Q: The target is a bacterial methionine synthase, and the binder is a 79-residue minibinder.

Target sequence: MATPLNVLLADLMEEEVIEGVRQMLSEGLNPQEIFAELQKGMTEVGERYQGGEYFLPEMLMAADIFKTASGLIQEKVKVESGPKLARMVLGTVAGDIHDIGKNIVSLIFSSNGFEVIDIGVDVPPERFVAAVKEYRPQLVGLSCLLTVAFDAMKATVEVLERAGLRQDVKILIGGGSVTEETCQYVGADRYCPDAPAGVRIAKEVLGI

Starting design: SRRKRELAFAVQLLANPEINDKLDNLFQRLDAREDVARTDREFFETLDFLRDEYGLTEEQLAIVHRLFFRAVDVFWLIL

Computed backbone of the complex, before any changes:
């Protein structure tokens, strides 16, 4: 019998997880459903960590497997055609190098009909300005995990404003440390507590 | 591959109980969202400790930084 994907991930069986994801994609399974199975596996890993069965090395290994597996899903979604609802420029702000949450946002938004232009990590404010000018997105997504980088988020909003672009876009912020109070502080339009909520909020602010 | 070598380095580093205890304590506090700003600062102080007491290079410290917050990022978003 085939072991479920979530069980393979929870047991840290990298090769089997990757093979399973490739097979499910080749069979045309819904990318969001494949992603949900990976999330179930990561939830079990977290429970094993809290319960003392797993330790920090297992958490690093699980995160690595998750990044690789979700990357395969993201790549498949990116190449699939279809009409796009809107365009989002997405980046992790200056001083912050985290990318998994940003990549999850990209996957979920792409799966829901958004064109995501991911400009990377540690992105200075002027590169956000250049991307907005080049791509003319409806949305700008600012990702931030480190609280010391909140001022970089604020600076990014301010530089967009000084460039005369603030009114052209809706600015959504997210990341594990970000709150509604952070949103008010940096001058963004909305705080997104998770990627699915982000899609819902994005549709709301754009009236679609 | 480089990613695999970097992961192996980080995992081997955590075989040292002192290093593991310091980083695991920080991870648990971040996972619980306890005093995030203070915990972030303590993480960077731990990188200094690794440089000074264990001789890690700046490249090795960058690996620790990246992989540690990769795990925080994943588990904050899922849990």
């Amino acid at each position: 019998m085939a072991t479920p994907l979530n069980v393979l991930l929870a047991d840290l069986m990298e090769e089997e997880v990757i093979e399973g994801v490739r097979q499910m994609l080749s069979e045309g399974l819904n990318p969001q459903e494949i992603f949900a199975e990976l999330q179930k596996g990561m939830t079990e890993v977290g429970e094993r960590y809290q319960g003392g069965e797993y330790f920090l090395p297992e958490m690093l290994m699980a995160a690595d497997i998750f990044k690789t597996a979700s990357g395969l899903i993201q790549e498949k979604v990116k190449v699939e055609s279809g009409p796009k609802l809107a365009r989002m420029v997405l980046g992790t702000v200056a001083g912050d190098i985290h990318d998994i949450g940003k990549n999850i946002v990209s996957l979920i938004f792409s799966s829901n009909g958004f064109e995501v232009i991911d400009i990377g990590v540690d992105v200075p404010p002027e590169r956000f300005v250049a991307a907005v000018k080049e791509y003319r997105p409806q949305l700008v997504g600012l990702s931030c995990l480190l609280t010391v980088a909140f001022d970089a988020m604020k600076a990014t909003v301010e530089v967009l404003e000084r460039a005369g672009l603030r009114q052209d876009v809706k600015i959504l912020i997210g990341g594990g440390s970000v709150t509604e109070e952070t949103c008010q502080y940096v001058g963004a339009d909305r705080y997104c507590p998770d990627a699915p909520a982000g899609v819902r909020i994005a549709k709301e602010v754009l009236g679609i | 591959s480089r990613r695999k070598r970097e992961l192996a380095f980080a995992v081997q580093l955590l075989a040292n109980p002192e290093i593991n205890d310091k980083l695991d304590n920080l991870f648990q506090r971040l996972d619980a969202r306890e005093d995030v700003a203070r915990t972030d600062r303590e993480f960077f102080e731990t990188l200094d400790f690794l440089r000074d007491e264990y001789g890690l290079t700046e490249e090795q410290l960058a690996i620790v930084h990246r992989l540690f917050f990769r795990a925080v990022d994943v588990f904050w978003l899922i849990l």

How does this design sit on the target?

A: Its fourth helix supplies most of the interface, laying F69, V74, F75, W76 and I78 against largely nonpolar target surface. The first helix lies against target L60, M61 and D64, the second covers target Y49, and the third reaches target T147. All structures and binding outcomes here come from computation, not experiment.

Q: Round 1 makes the change D40E in the binder's third helix. What happens?

A: The modelled interface improves, and E40 is carried forward. Aspartate already hydrogen-bonds to the side chain and backbone of target T147. Glutamate keeps those bonds, adds a bond to the backbone of target V148, and rests against target L146 and T147. Its extra methylene probably gives the carboxylate a better reach.

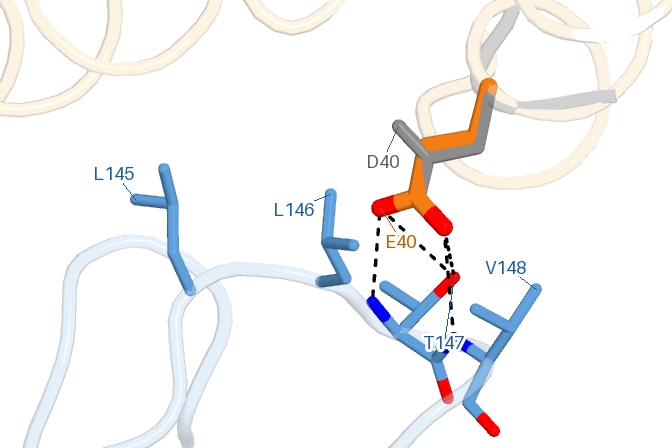
D40E beside target L145, L146, T147 and V148, with the old side chain gray, the new one orange and target residues blue. Each close-up shows one of several predicted models, with close polar atoms joined by dashes; the description keeps to bonds found in a majority of the models.

Q: What does L7M, in the first helix, do in round 2?

A: Predicted affinity holds steady, so L7 stays. Both side chains lie against target L60, M61 and D64, which suggests that either flexible methionine or branched leucine can cover this patch.

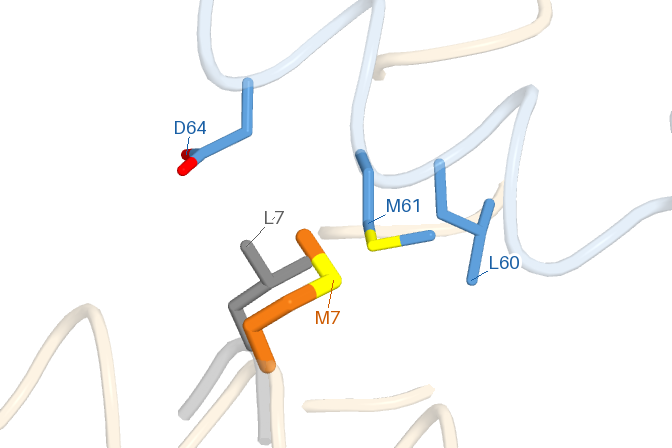
L7M with target L60, M61 and D64.

Q: Round 3 tries D73L in the fourth helix. How does it compare with the best design so far?

A: Predicted affinity falls, and the change is dropped. Aspartate hydrogen-bonds to the backbone of target I100 and G101, at the start of a helix, where exposed amides typically welcome a carboxylate. Leucine touches target I100 and L145 but cannot accept those bonds, the likely reason for the loss.

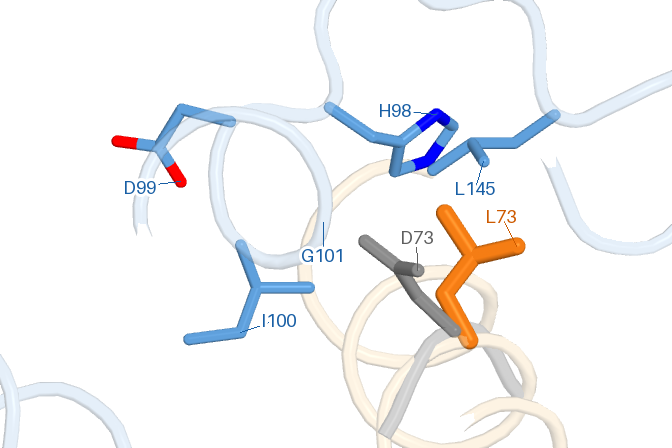
D73L with target H98, I100, G101 and L145.

Q: And D73E in round 4?

A: It is predicted to be tolerated, with no gain, so D73 remains. Glutamate preserves the bonds to the backbone of target I100 and G101. The carboxylate seems to matter more here than the length of the chain carrying it.

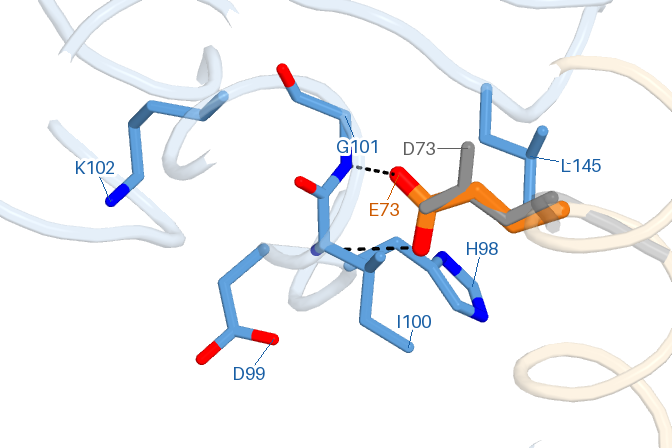
D73E with target H98 through K102 and L145.

Q: Round 5 reverses a charge in the same helix with R70D. What follows?

A: Predicted affinity rises, and D70 joins E40 in the best design so far. Arginine forms a salt bridge with target D64 and touches target A63 and I100, but puts its positive charge beside target K67. Aspartate pairs with that lysine instead and still touches I100. Turning repulsion into attraction plausibly outweighs both the lost bridge and the new proximity to the negative charge of target D99.

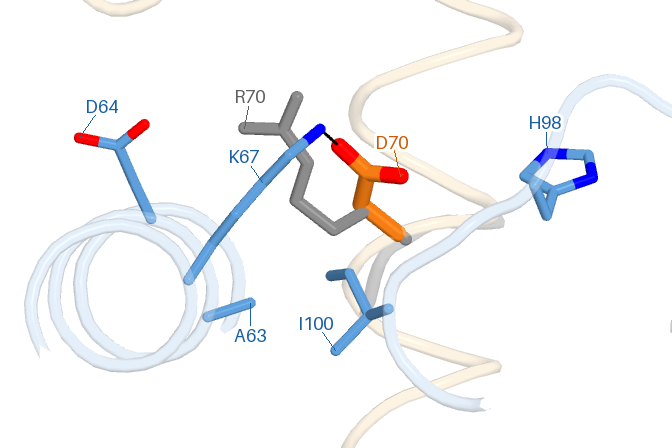
R70D with target A63, D64, K67 and I100.

Q: With D70 in place, how does D73E fare in round 6?

A: The modelled interface is about as good as before, and aspartate is retained. Either acid bonds to the backbone of target I100 and G101 and contacts target L145, so the longer one appears to add nothing.

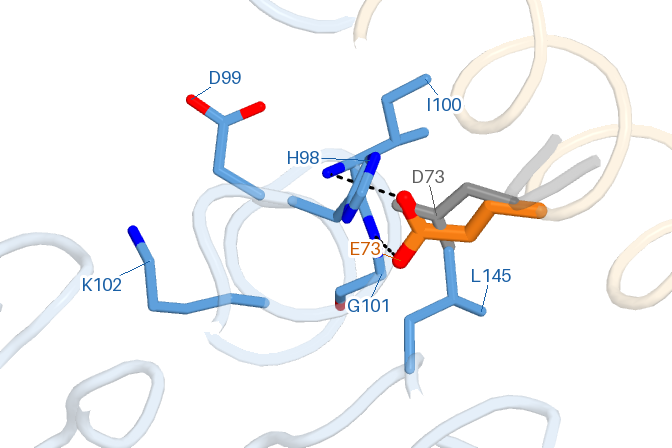
D73E beside target I100, G101 and L145.

Q: Round 7 repeats D73L on this design. What is the result?

A: Predicted affinity falls sharply, and D73 stays. Leucine sits against target I100, G101 and L145, but the backbone bonds vanish again. Binder R33 and E40 also lose their bonds to the backbone of target G176 and V148, respectively, and binder W76 parts from target S177. This wider loosening may explain the larger penalty.

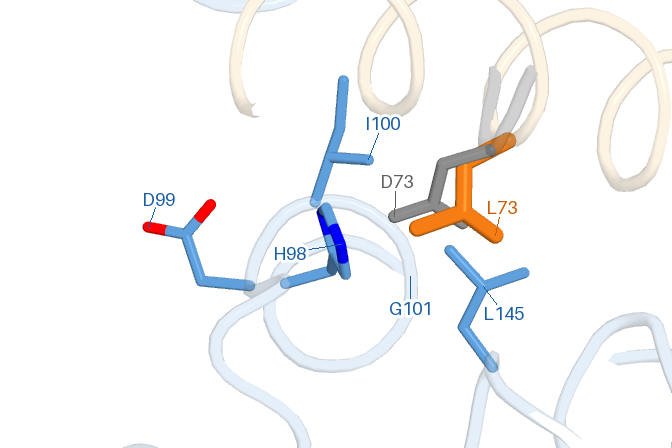
D73L beside target I100, G101 and L145.

Q: What about H65S, earlier in the fourth helix, in round 8?

A: The predicted effect is neutral, and H65 is kept. Histidine only grazes target H98 and L146, and serine just brushes H98, so this position probably contributes little.

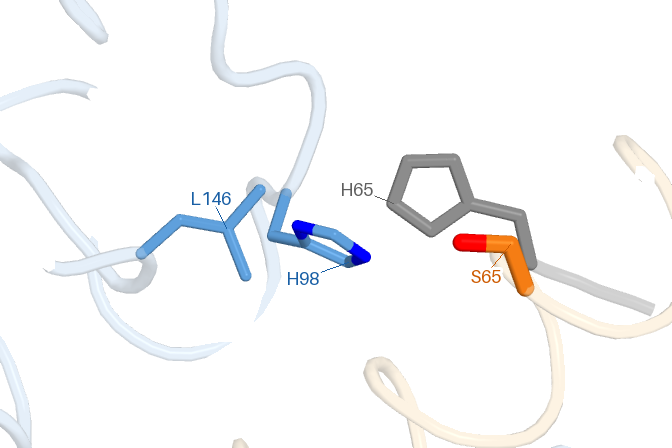
H65S with target H98 and L146.

Q: Round 9 makes the nearby change L67M. How does it do?

A: Predicted affinity is essentially unchanged, so L67 remains. Leucine and methionine each make only glancing contact with target L60, apparently too little for their different shapes to count.

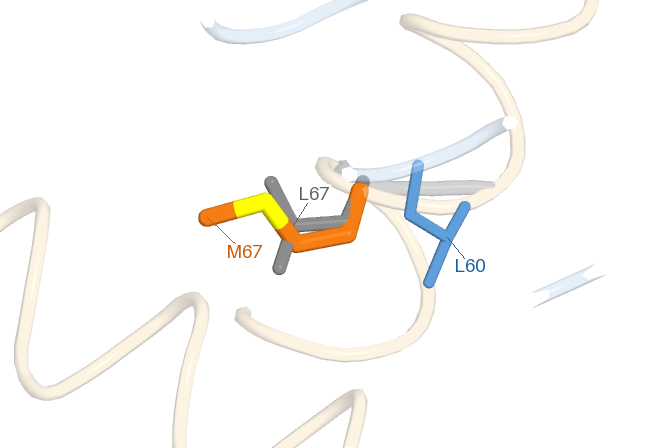
L67M with target L60.

Q: Round 10 moves to the second helix with D24E. What happens there?

A: The change is predicted to be tolerated, but is not carried forward. Glutamate keeps aspartate's hydrogen bond to target Y49, reaches target F55 and L56, and bonds to the L56 backbone. Elsewhere, binder F68 meets target L56 while binder V11 leaves target P57. The contacts do not clearly explain why the additions bring no benefit.

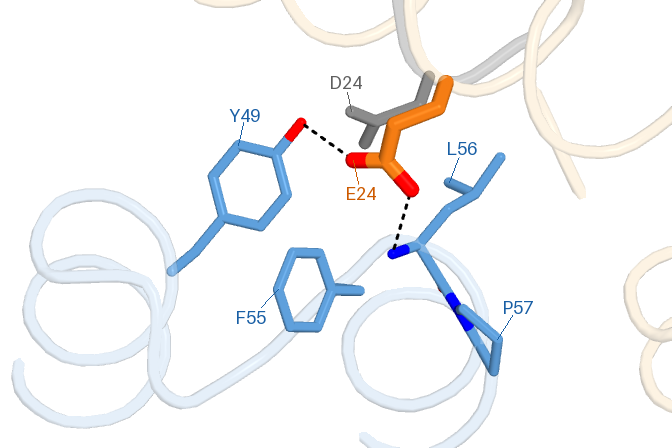
D24E with target Y49, F55, L56 and P57.

Q: What comes of E40F in round 11?

A: The modelled interface deteriorates, and E40 stays. The ring lies against target L145, L146 and T147 but gives up glutamate's hydrogen bonds to target T147 and V148. Nonpolar contact seems a poor substitute for them.

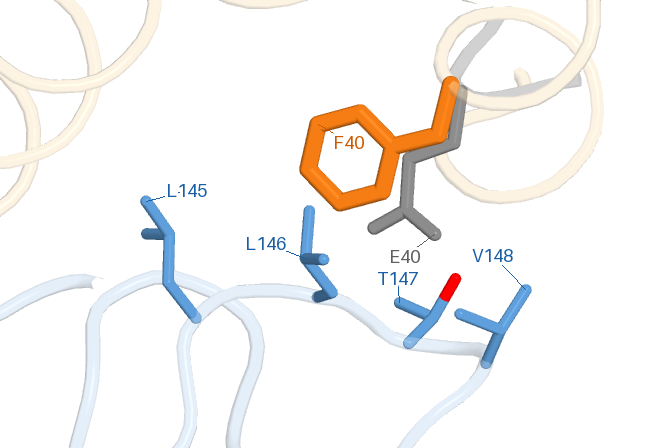
E40F with target L145 through V148.

Q: Round 12 tries D70P. What is the prediction?

A: It is predicted to be severely damaging, so D70 is retained. Proline touches target H98 and I100, but the salt bridge to target K67 disappears, and binder D73 loses its bond to the backbone of target I100. Proline also lacks the amide hydrogen that helical bonding needs, so it may distort the binder's main contact helix.

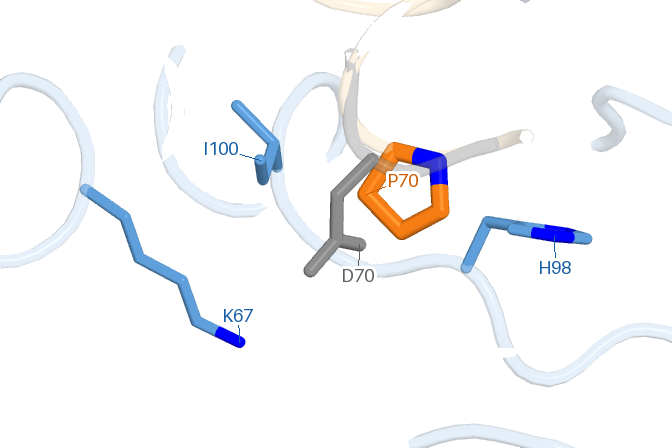
D70P with target K67, H98 and I100.

Q: How does E40I fare in round 13?

A: Predicted affinity decreases, and the change is set aside. Isoleucine maintains contact with target L146 and T147 but, like phenylalanine, cannot make glutamate's hydrogen bonds. With aromatic and aliphatic replacements both behind, those bonds look like the important feature.

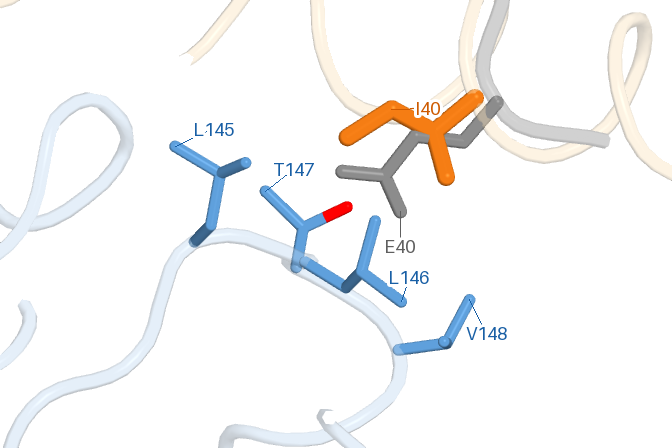
E40I with target L145 through V148.

Q: Round 14 puts F69R into the fourth helix. What does that do?

A: The predicted effect is negative, so F69 stays. Phenylalanine nestles against the target's loop residues H98, L145 and L146. Arginine instead contacts target I97 and bonds to its backbone, while binder E40 loses its bond to target V148. Uncovering the leucines probably costs more than the new polar contact returns.

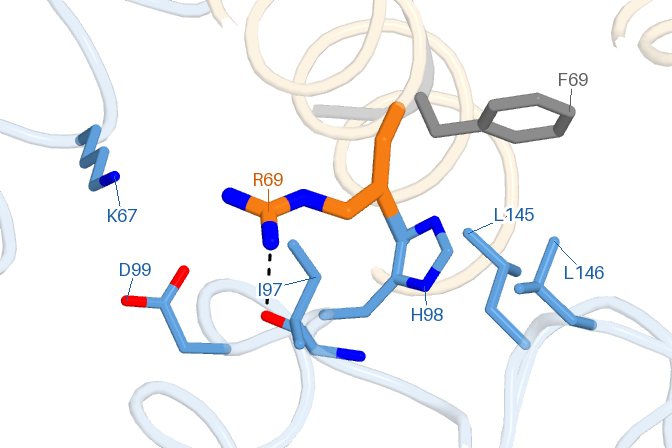
F69R with target I97, H98, L145 and L146.

Q: And K4R, in the first helix, in round 15?

A: Predicted affinity stays level, and K4 remains. Lysine and arginine each form a salt bridge with target E14, so either source of positive charge appears to serve.

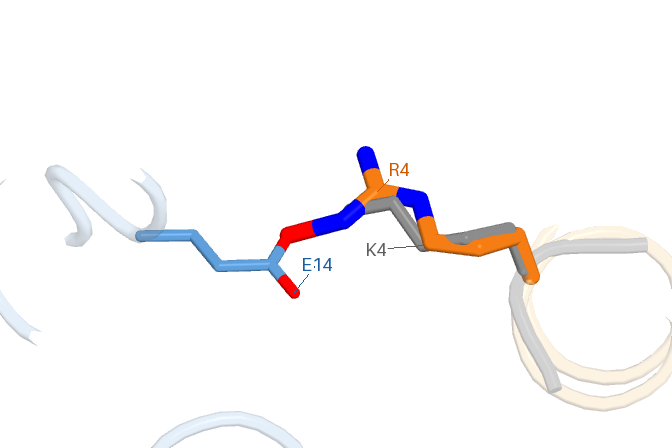
K4R with target E14.

Q: Round 16 makes D31L in the second helix. How does it compare?

A: This change is predicted to be advantageous, and L31 joins E40 and D70 in the best design so far. Aspartate's hydrogen bond to target Q50 gives way to leucine leaning on target Y49, which binder F27 and Q28 also touch. Covering that ring may be worth more than a bond that water can readily replace. Farther off, binder L77 gains contact with target F66, and binder F75 loses it with target G46.

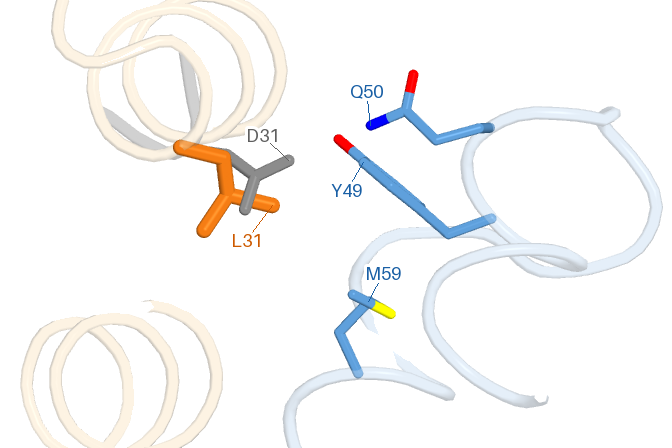
D31L with target Y49, Q50 and M59.

Q: What does D73E do in round 17, now that L31 is present?

A: The predicted effect is again neutral, and D73 is kept. Glutamate reproduces the bonds to the backbone of target I100 and G101. Binder L77 slips away from target F66 and I104 without evident cost.

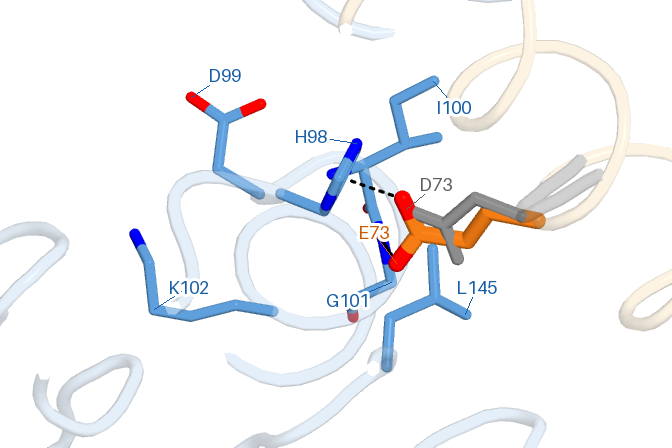
D73E near target I100, G101 and L145.

Q: Round 18 adds a hydroxyl in the fourth helix with F75Y. What happens?

A: The modelled interface neither improves nor deteriorates appreciably, so F75 stays. Both rings fit against target M42, V45 and M59, and tyrosine adds a hydrogen bond to the M59 backbone. That bond may only repay the cost of stripping water from the hydroxyl.

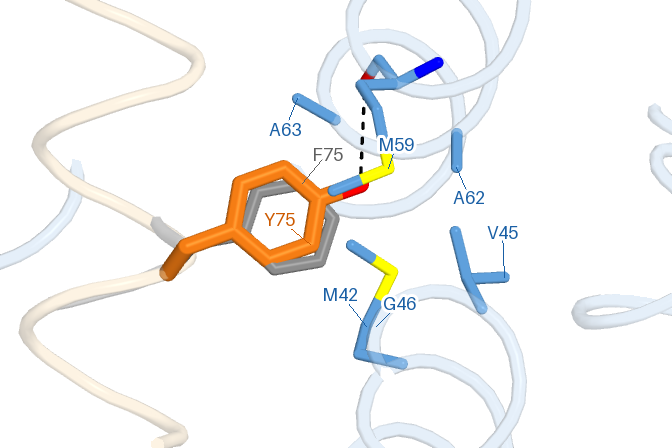
F75Y with target M42, V45, G46 and M59.

Q: Which design ranks highest overall?

A: The variant carrying D31L, D40E and R70D. Its modelled interface is greatly improved over the start and is predicted with confidence.

Final design: SRRKRELAFAVQLLANPEINDKLDNLFQRLLAREDVARTEREFFETLDFLRDEYGLTEEQLAIVHRLFFDAVDVFWLIL

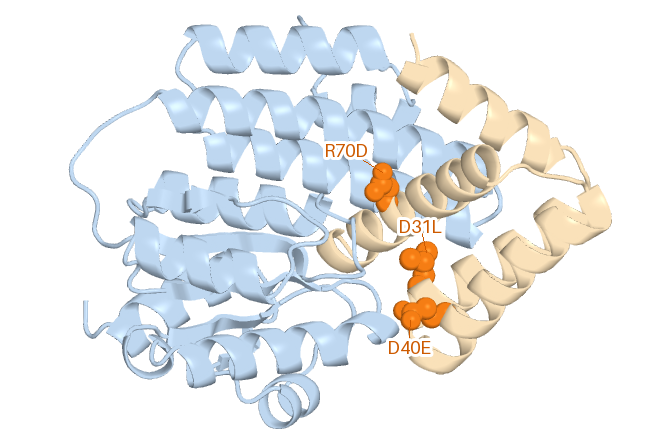
The whole final complex, with the target pale blue, the binder pale orange and the side chains changed by D31L, D40E and R70D as orange spheres.

Q: What does this target want from a binder?

A: The predictions favor well-placed acidic side chains around a nonpolar core. Binder position 73 takes aspartate or glutamate to engage the backbone of target I100 and G101. Position 40 does best, among the residues tried, with glutamate reaching target T147 and V148, and position 70 with aspartate facing target K67.

For nonpolar contact, they favor phenylalanine at binder position 69 against target L145 and L146, and leucine at 31 against target Y49. Either phenylalanine or tyrosine suits position 75. Binder F27, V74, W76 and I78 also line the modelled interface, though no change tests them. Conservative swaps at 4, 7, 24 and 67, and serine at 65, are predicted to make little difference.

The predictions argue against hydrophobic replacements for the acids at binder positions 40 and 73, arginine at 69 or 70, and proline at 70, within the helix that carries most of the interface.